# Substitutions in a minibinder against a Pichia defective in cullin neddylation protein

The target was the defective in cullin neddylation protein from Pichia.

Target sequence: MGKRKSGLEVTALTPPFYTSPIGSNAYNIPEEYEAILLDIYTRYTEEKPDIHLSDITKLLVDEIGIPENLVPKGDELTSWLIPGTDILDFEKWLYKGYFYLLLREHIDEVDMIWEDLWITLDPKIIEKGDLRSKRLYLTHINKLISVGKIDANSIGMLQTGGGGKVYVDFIDFFKLLGRIGAFS

Starting binder sequence: MTKAEAFRFLTQYGSERNVENFFSFLELAGEDLEELFGRLTPEEILEMFRNFRKFKIELLGRDDR

Backbone model:
């Protein structure tokens, strides 16, 4: 009765609660990636029994190589924790960390596709800015449709990347690309 | 339609890889395919499949082969 009826507007393309790794089952992490994540976790817990909230950014930047402007913040970061504590949940480390390993692996292709959209919206945006901080709003999507970059029937699928937000950011876009099969 | 029936149906309109990626996309979006395909007409399923492929081509510049 529950999840399939969980919203009148919920469609096959609306994943607002989705935190699973992109492009694969969250519970079926490939052995190579799992080994990397376990190695990192083990090294950090050799001298302390647990990994804390304050360490997670360091893990992502230093061990996985995530650019600082893409590190999760706020509620997303606290979602990595054992509820009611500042301690990293081991199982969440495995599948959330796997997500960031995939991001690191594919970030150049994501950058290329993302840049193509923004150049289409504004040809002069080619100036050396950090496009990863851009947010794709409905007005941008409508403009992409008006110039023929995206078909009007595709608007819902692109907006779904935002998960209920009024915009799609770089991380949302990476997730969407994974879901449509860009990296498999 | 069952999931198996929908697969056979859609492979008349696209490759097996096209259909596999479409099913994967729906499952990653949280759909129970047996429930979903059980309540939709074949025409609705085909329209969703075609819209998915069009979106992929628009965004990536390529389709599955």
């Amino acid at each position: 009765m529950g999840k399939r009826k969980s919203g009148l507007e919920v469609t096959a393309l609306t994943p607002p609660f989705y935190t699973s790794p992109i492009g694969s089952n969250a519970y079926n992490i490939p052995e190579e990636y799992e080994a990397i994540l376990l190695d990192i976790y083990t090294r950090y817990t050799e001298e302390k029994p647990d990994i804390h909230l304050s360490d997670i950014t360091k893990l992502l930047v230093d061990e996985i190589g995530i650019p600082e402007n893409l590190v999760p913040k706020g509620d997303e970061l606290t979602s990595w924790l054992i509820p009611g504590t500042d301690i990293l949940d081991f199982e969440k480390w495995l599948y959330k960390g796997y997500f960031y390993l995939l991001l690191r692996e594919h970030i150049d292709e994501v950058d290329m596709i993302w840049e193509d959209l923004w150049i289409t919206l504004d040809p002069k945006i080619i100036e050396k800015g950090d496009l990863r901080s851009k947010r794709l709003y409905l007005t941008h999507i409508n403009k992409l449709i008006s110039v023929g970059k995206i078909d009007a029937n595709s608007i819902g699928m692109l907006q779904t990347g935002g998960g209920g937000k009024v915009y799609v950011d770089f991380i949302d876009f990476f997730k969407l690309l994974g879901r449509i099969g860009a990296f498999s | 339609m069952t999931k198996a029936e929908a697969f056979r149906f859609l492979t008349q309109y696209g490759s097996e890889r096209n259909v596999e990626n479409f099913f994967s996309f729906l499952e990653l979006a949280g759909e129970d395919l047996e429930e979903l395909f059980g309540r939709l007409t074949p025409e609705e399923i085909l329209e969703m499949f075609r819209n998915f492929r069009k979106f992929k081509i628009e965004l990536l510049g390529r389709d599955d082969r």

Every structure and binding outcome described here was computed rather than measured.

Design 1. Glutamine was put in place of the binder's Glu58, which lay against target Ile150 and Asp151 and hydrogen-bonded to Ser154 and the Asp151 backbone. The substitution was predicted to be advantageous and was carried forward. Gln58 kept the backbone bond and exchanged the bond to Ser154 for one to the Asp151 side chain, while binder Arg17 and Asn51 gained hydrogen bonds to target Ser184 and Asn153. The neutral amide probably relieved repulsion between neighboring carboxylates.

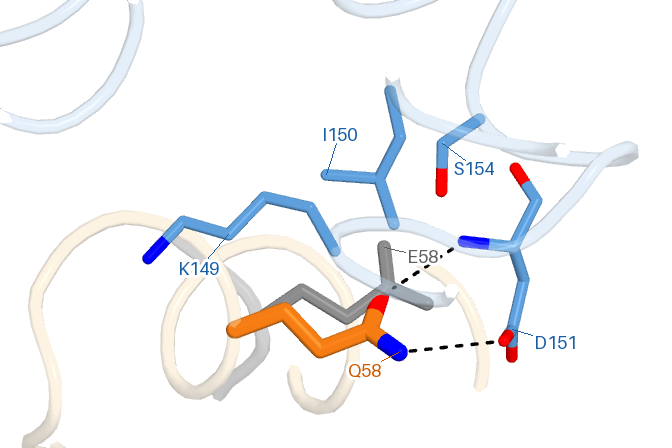
Glutamine (orange) in place of Glu58 (gray), with target Lys149, Ile150, Asp151 and Ser154 in blue. Throughout, dashed lines are the polar contacts of just the one model drawn; the text goes by what most predictions agree on, which may be fewer bonds.

Design 2. The binder received tyrosine in place of both Phe55 and Leu59, and arginine in place of Leu60. On the target, Phe55 had touched Ser154, Met157 and Leu158; Leu59 had touched Ile113, Leu117 and Phe173; and Leu60 had touched Ile180 and Ala182. Computed binding went down sharply, and no reliable complex emerged. Polar groups probably suited this largely hydrophobic surface poorly, although the individual effects could not be separated.

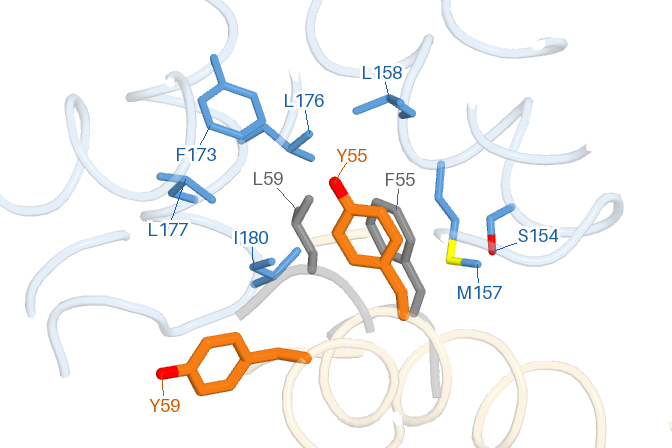
Tyrosines in place of Phe55 and Leu59, overlaid on the earlier pose, with target Met157, Leu158 and Phe173.

Design 3. Tyrosine in place of Leu59 was tried alone, at the contact with target Ile113, Leu117 and Phe173. It was predicted to be severely damaging, leaving the binder's placement uncertain. The phenol was probably too large or too polar for this site, and it could by itself have accounted for the loss in design 2.

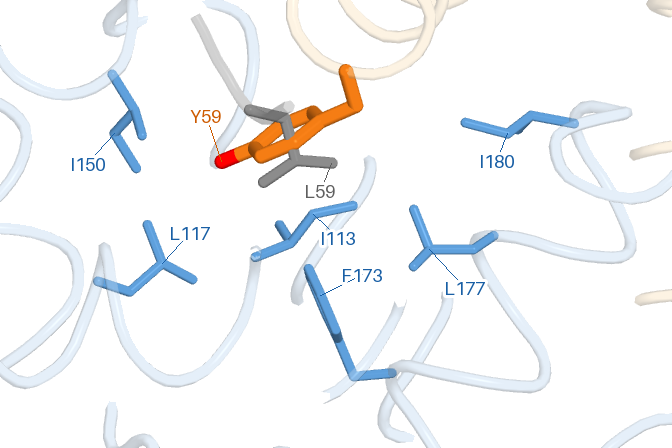
Tyrosine in place of Leu59, with target Ile113, Leu117 and Phe173.

Design 4. This design had leucine in place of Glu27, tyrosine in place of Leu28 and histidine in place of Arg62. Glu27 had made no lasting contact, Leu28 had rested on target Arg179, and Arg62 had formed a salt bridge with target Glu109 and a hydrogen bond to the Ala182 backbone. The combination was predicted to be neutral and was not kept. The binder shifted, Tyr28 reached target Thr160 as well as Arg179, and His62 found no stable partner. Gain and loss may have cancelled, or both may have been minor.

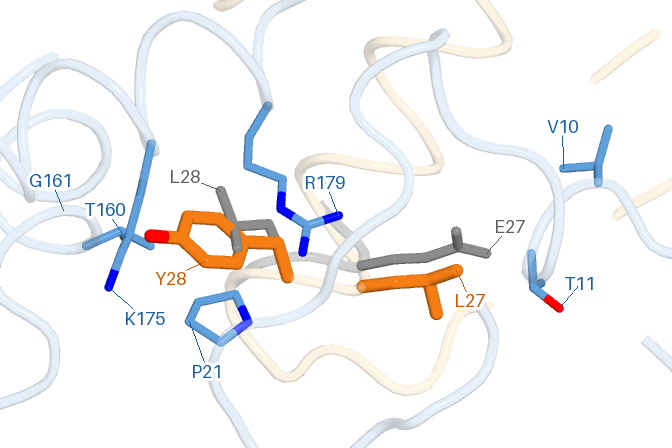
Tyrosine in place of Leu28 and leucine in place of Glu27, with target Thr160, Lys175 and Arg179.

Design 5. Methionine in place of Leu28 altered the side chain lying against target Arg179. Computed binding was essentially unchanged, and design 1 remained the best design so far. Although the binder moved, Met28 also lay against Arg179, suggesting that either nonpolar chain served in this setting.

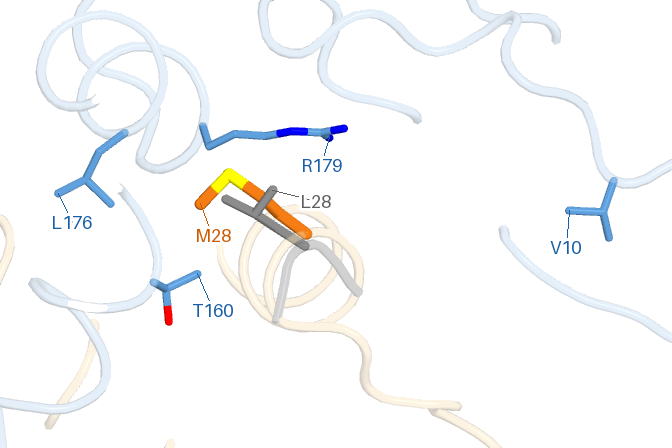
Methionine in place of Leu28, with target Thr160, Leu176 and Arg179.

Design 6. Tyrosine was introduced in place of Phe23, which had no persistent contact with the target. The substitution was predicted to be tolerated, without benefit, and was set aside. Tyr23 also stayed out of the interface, which probably explained the indifference, although the binder shifted and its Arg17 lost the hydrogen bond to the backbone of target Ser184.

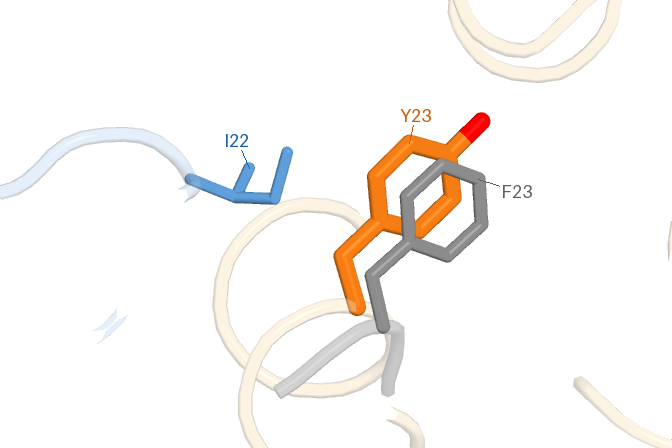
Tyrosine in place of Phe23, with target Ile22.

Design 7. Isoleucine in place of Phe25 was combined with methionine in place of Leu28. Phe25 had touched target Met157 and Ile180, and Leu28 had touched Arg179. This binder was predicted to bind more tightly and became the best design so far. In a shifted pose, Ile25 met target Met157 and Leu176, while Met28 reached Thr160, Lys175 and Arg179. Binder Asn21 gained a hydrogen bond to the target's Ile180 backbone, and the backbone of binder Ser24 gained one to Arg179. Since Met28 alone had been neutral, the smaller residue at position 25 probably let the helix settle more favorably, with or without help from methionine.

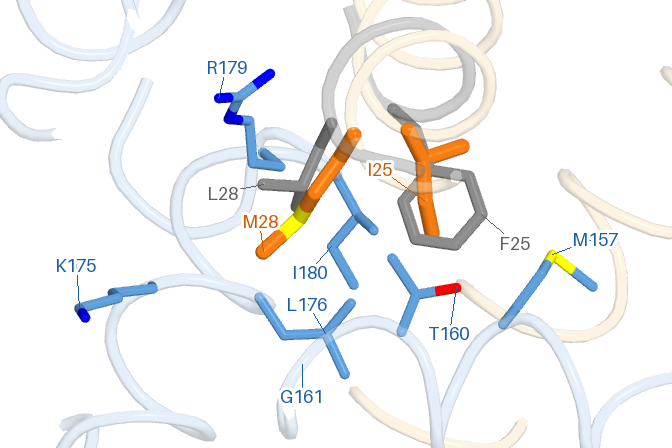
Isoleucine in place of Phe25 and methionine in place of Leu28, with target Met157, Thr160, Leu176 and Arg179.

Design 8. Tyrosine stood in place of Asn21, which had touched target Ile180 and hydrogen-bonded to its backbone. The predicted effect was negligible, so asparagine stayed. Tyr21 lay across target Ile180, Gly181 and Ser184 and hydrogen-bonded to Ser184, perhaps compensating for the lost backbone bond.

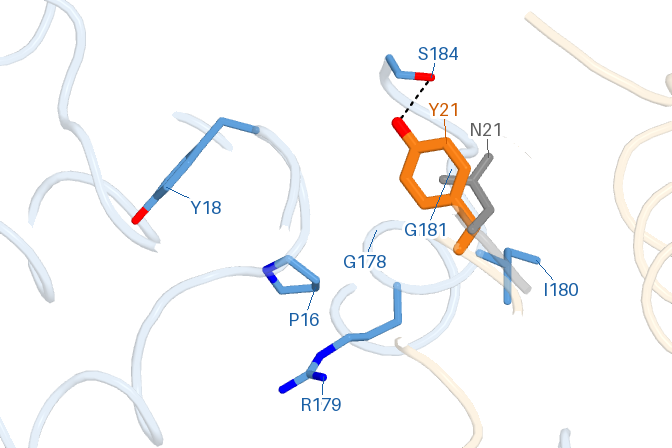
Tyrosine in place of Asn21, with target Ile180, Gly181 and Ser184.

Design 9. Asparagine was put in place of Lys56, another binder residue that lay against target Ile180 and hydrogen-bonded to its backbone. The change was predicted to be strongly deleterious. No dependable binding arrangement was found, so new contacts could not be assigned. Asparagine can donate hydrogen bonds, but it was probably too short to reproduce lysine's reach and nonpolar contact.

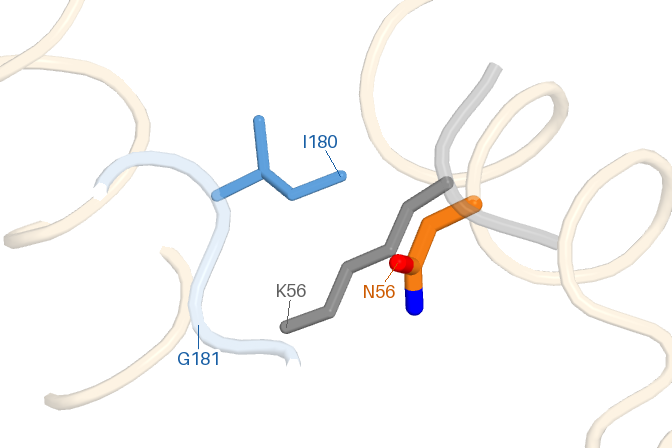
Asparagine in place of Lys56, overlaid on the earlier pose, with target Ile180 and Gly181.

Design 10. The binder carried leucine in place of Lys3, isoleucine in place of Phe23 and arginine in place of Met48. None of the old residues had consistently touched the target. Computed binding went up, making this the best design so far. The new residues also lay outside the interface, but the pose shifted: Met28 gained contact with target Leu176, and Asn21 lost its bond to the Ile180 backbone. An indirect effect on the binder's helices was possible, but the contacts offered no clear explanation, and no single substitution could be credited.

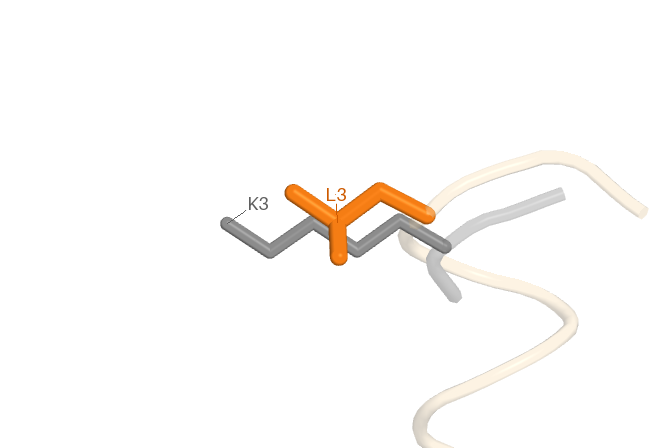
Leucine in place of Lys3, with no target residue near enough to be drawn.

Design 11. Lysine was tried in place of Leu59, which now sat among target Ile113, Leu117, Phe173 and Leu177. The design was predicted to bind far more weakly and had no well-defined position on the target. The likely cause was the cost of burying a charge among hydrophobic side chains.

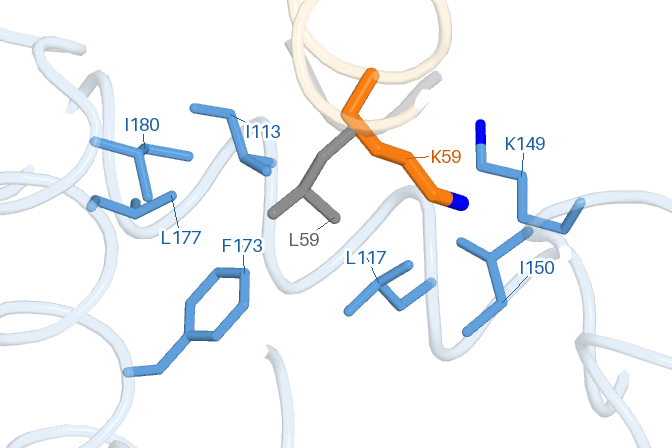
Lysine in place of Leu59, overlaid on the earlier pose, with target Ile113, Leu117, Phe173 and Leu177.

Design 12. Isoleucine in place of Met28 changed a residue spanning target Thr160, Lys175, Leu176 and Arg179. The predicted effect was negative, and methionine was retained. Ile28 reached only Thr160 and Arg179; binder Ser24 also lost its hydrogen bonds to Arg179, and Ile25 lost contact with target Met157. The shorter, β-branched chain apparently could not follow this surface as methionine did.

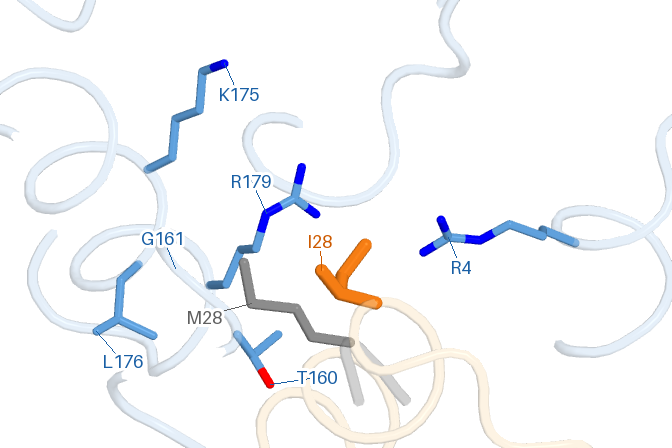
Isoleucine in place of Met28, with target Thr160, Lys175, Leu176 and Arg179.

Design 13. Isoleucine in place of Phe55 accompanied tryptophan in place of Leu60. Phe55 had contacted target Ile150, Ser154, Met157 and Leu158, and Leu60 had contacted Ile180 and Ala182. Computed binding went down steeply. As the binder shifted, Ile55 lost Ile150 and Leu158 while gaining Asn153, and Trp60 exchanged Ile180 for Gly181. Binder Ile25 and Met28 also lost contacts, although Asn21 and Gln58 gained hydrogen bonds. Poorer hydrophobic fit probably dominated, but neither substitution could be blamed alone.

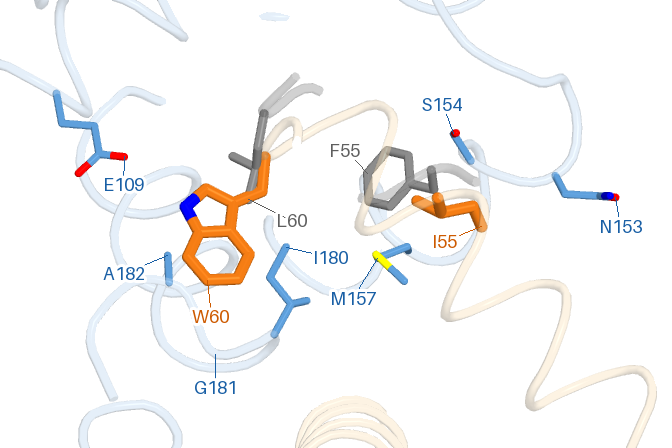
Isoleucine in place of Phe55 and tryptophan in place of Leu60, with target Ser154, Met157, Ile180 and Ala182.

Design 14. Glutamine was introduced in place of Arg62, the loop residue that paired with target Glu109 and hydrogen-bonded to the Ala182 backbone. The substitution was predicted to be neutral and was not adopted. Gln62 kept neither interaction. As design 4 had hinted, these bonds seemed to contribute little, perhaps because water competed for them or because binder Arg65 also paired with Glu109.

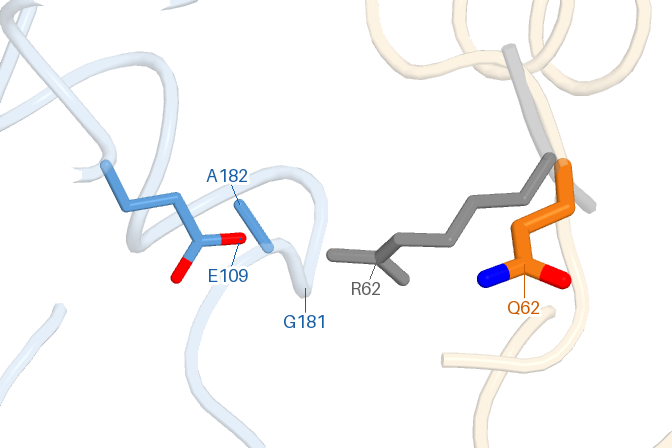
Glutamine in place of Arg62, with target Glu109, Gly181 and Ala182.

Design 15. This design had serine in place of Ala29, isoleucine in place of Leu59 and glutamate in place of Arg65. On the target, Ala29 had touched Thr160, Leu59 had occupied the hydrophobic site around Leu117 and Phe173, and Arg65 had formed a salt bridge with Glu109. The set was predicted to be tolerated but did not displace design 10. Ser29 still touched Thr160, and Glu65 had no regular partner. Ile59 gave up leucine's contacts for target Ile180, which binder Phe55 now also reached. This alternative hydrophobic packing may have made up for the losses.

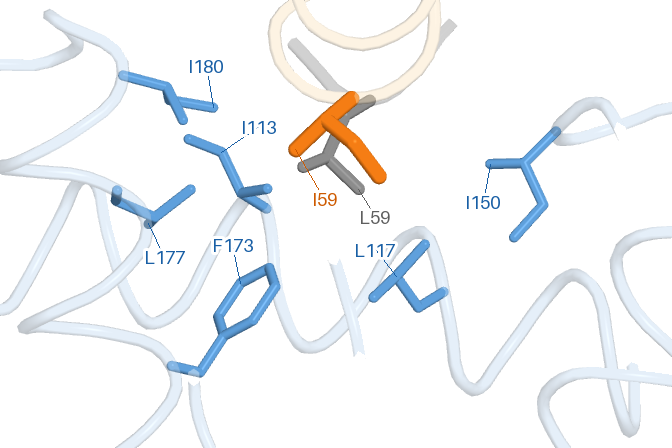
Isoleucine in place of Leu59, with target Ile113, Leu117, Phe173 and Ile180.

Design 16. Glycine in place of Ala29 removed the methyl group resting on target Thr160. Computed binding held steady, and alanine was kept. Gly29 only grazed Thr160, suggesting that this small contact mattered little.

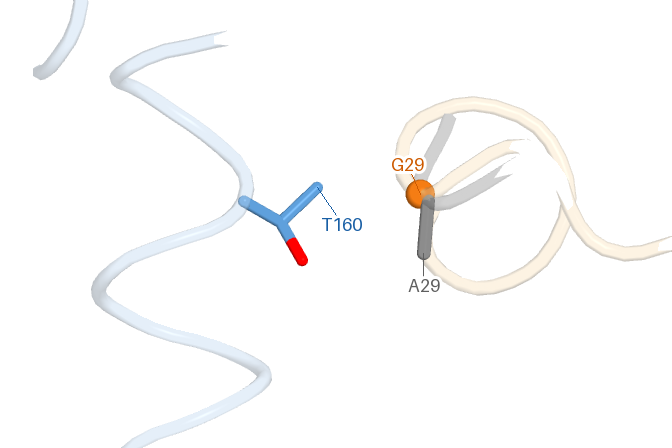
Glycine in place of Ala29, with target Thr160.

Design 17. The binder received tryptophan in place of Asn21, methionine in place of Phe52 and tyrosine in place of Leu60. Each old residue had touched target Ile180, with Phe52 also meeting Met157 and Leu60 meeting Ala182. The predicted effect was strongly negative, and the binder could not be placed reliably. Disturbed packing around Ile180 was a plausible cause, although no substitution was tested separately.

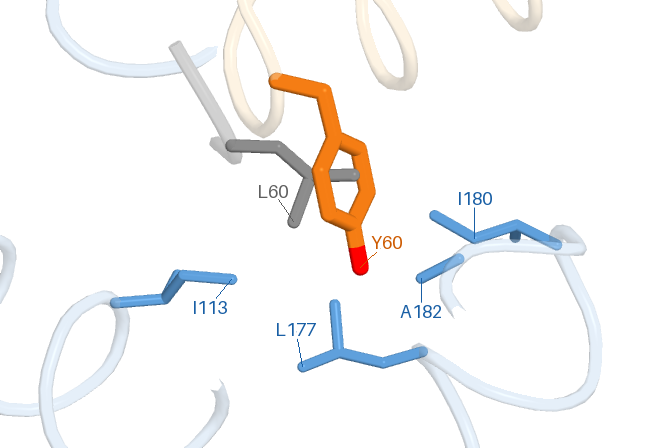
Tyrosine in place of Leu60, with target Ile113, Leu177, Ile180 and Ala182.

The best design overall was design 10, which was predicted to bind far more tightly than the starting binder, with a confidently modelled interface. It carried Gln58 from design 1 and Ile25 and Met28 from design 7, together with its own Leu3, Ile23 and Arg48.

Final binder sequence: MTLAEAFRFLTQYGSERNVENFISILEMAGEDLEELFGRLTPEEILERFRNFRKFKIQLLGRDDR

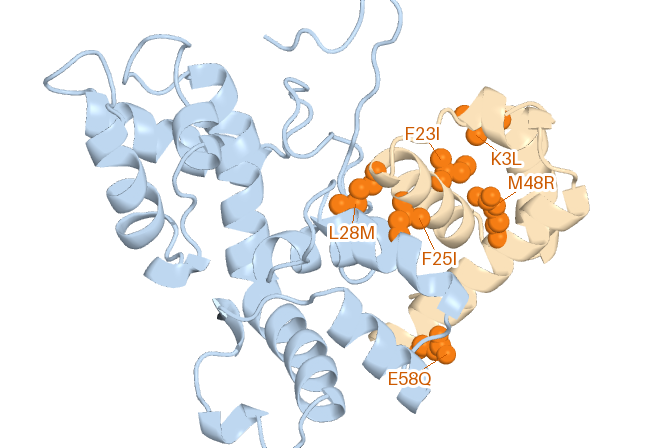
The final complex, with the target pale blue, the binder pale orange and the side chains that differ from the start as orange spheres.

The predictions favored a hydrophobic face on the binder's fourth helix. Position 59 called for an aliphatic side chain: leucine fitted among target Ile113, Leu117, Phe173 and Leu177, and isoleucine was tolerated in one combination. Binder Phe52, Phe55 and Leu60 covered the surface around target Met157, Leu158 and Ile180 and appeared worth preserving, although they were only changed alongside other residues. On the second helix, the favored pairing was Ile25 with a long, flexible Met28, both reaching target Leu176.

Among the binder's polar residues, the predictions favored Lys56 reaching the backbone of target Ile180 and neutral Gln58 beside target Asp151. Binder positions 21, 29, 62 and 65 were more permissive. The features to avoid were a negative charge at 58, tyrosine or lysine at 59, shortening to asparagine at 56, β-branched isoleucine at 28 and, less certainly, bulky aromatic or charged residues at 60.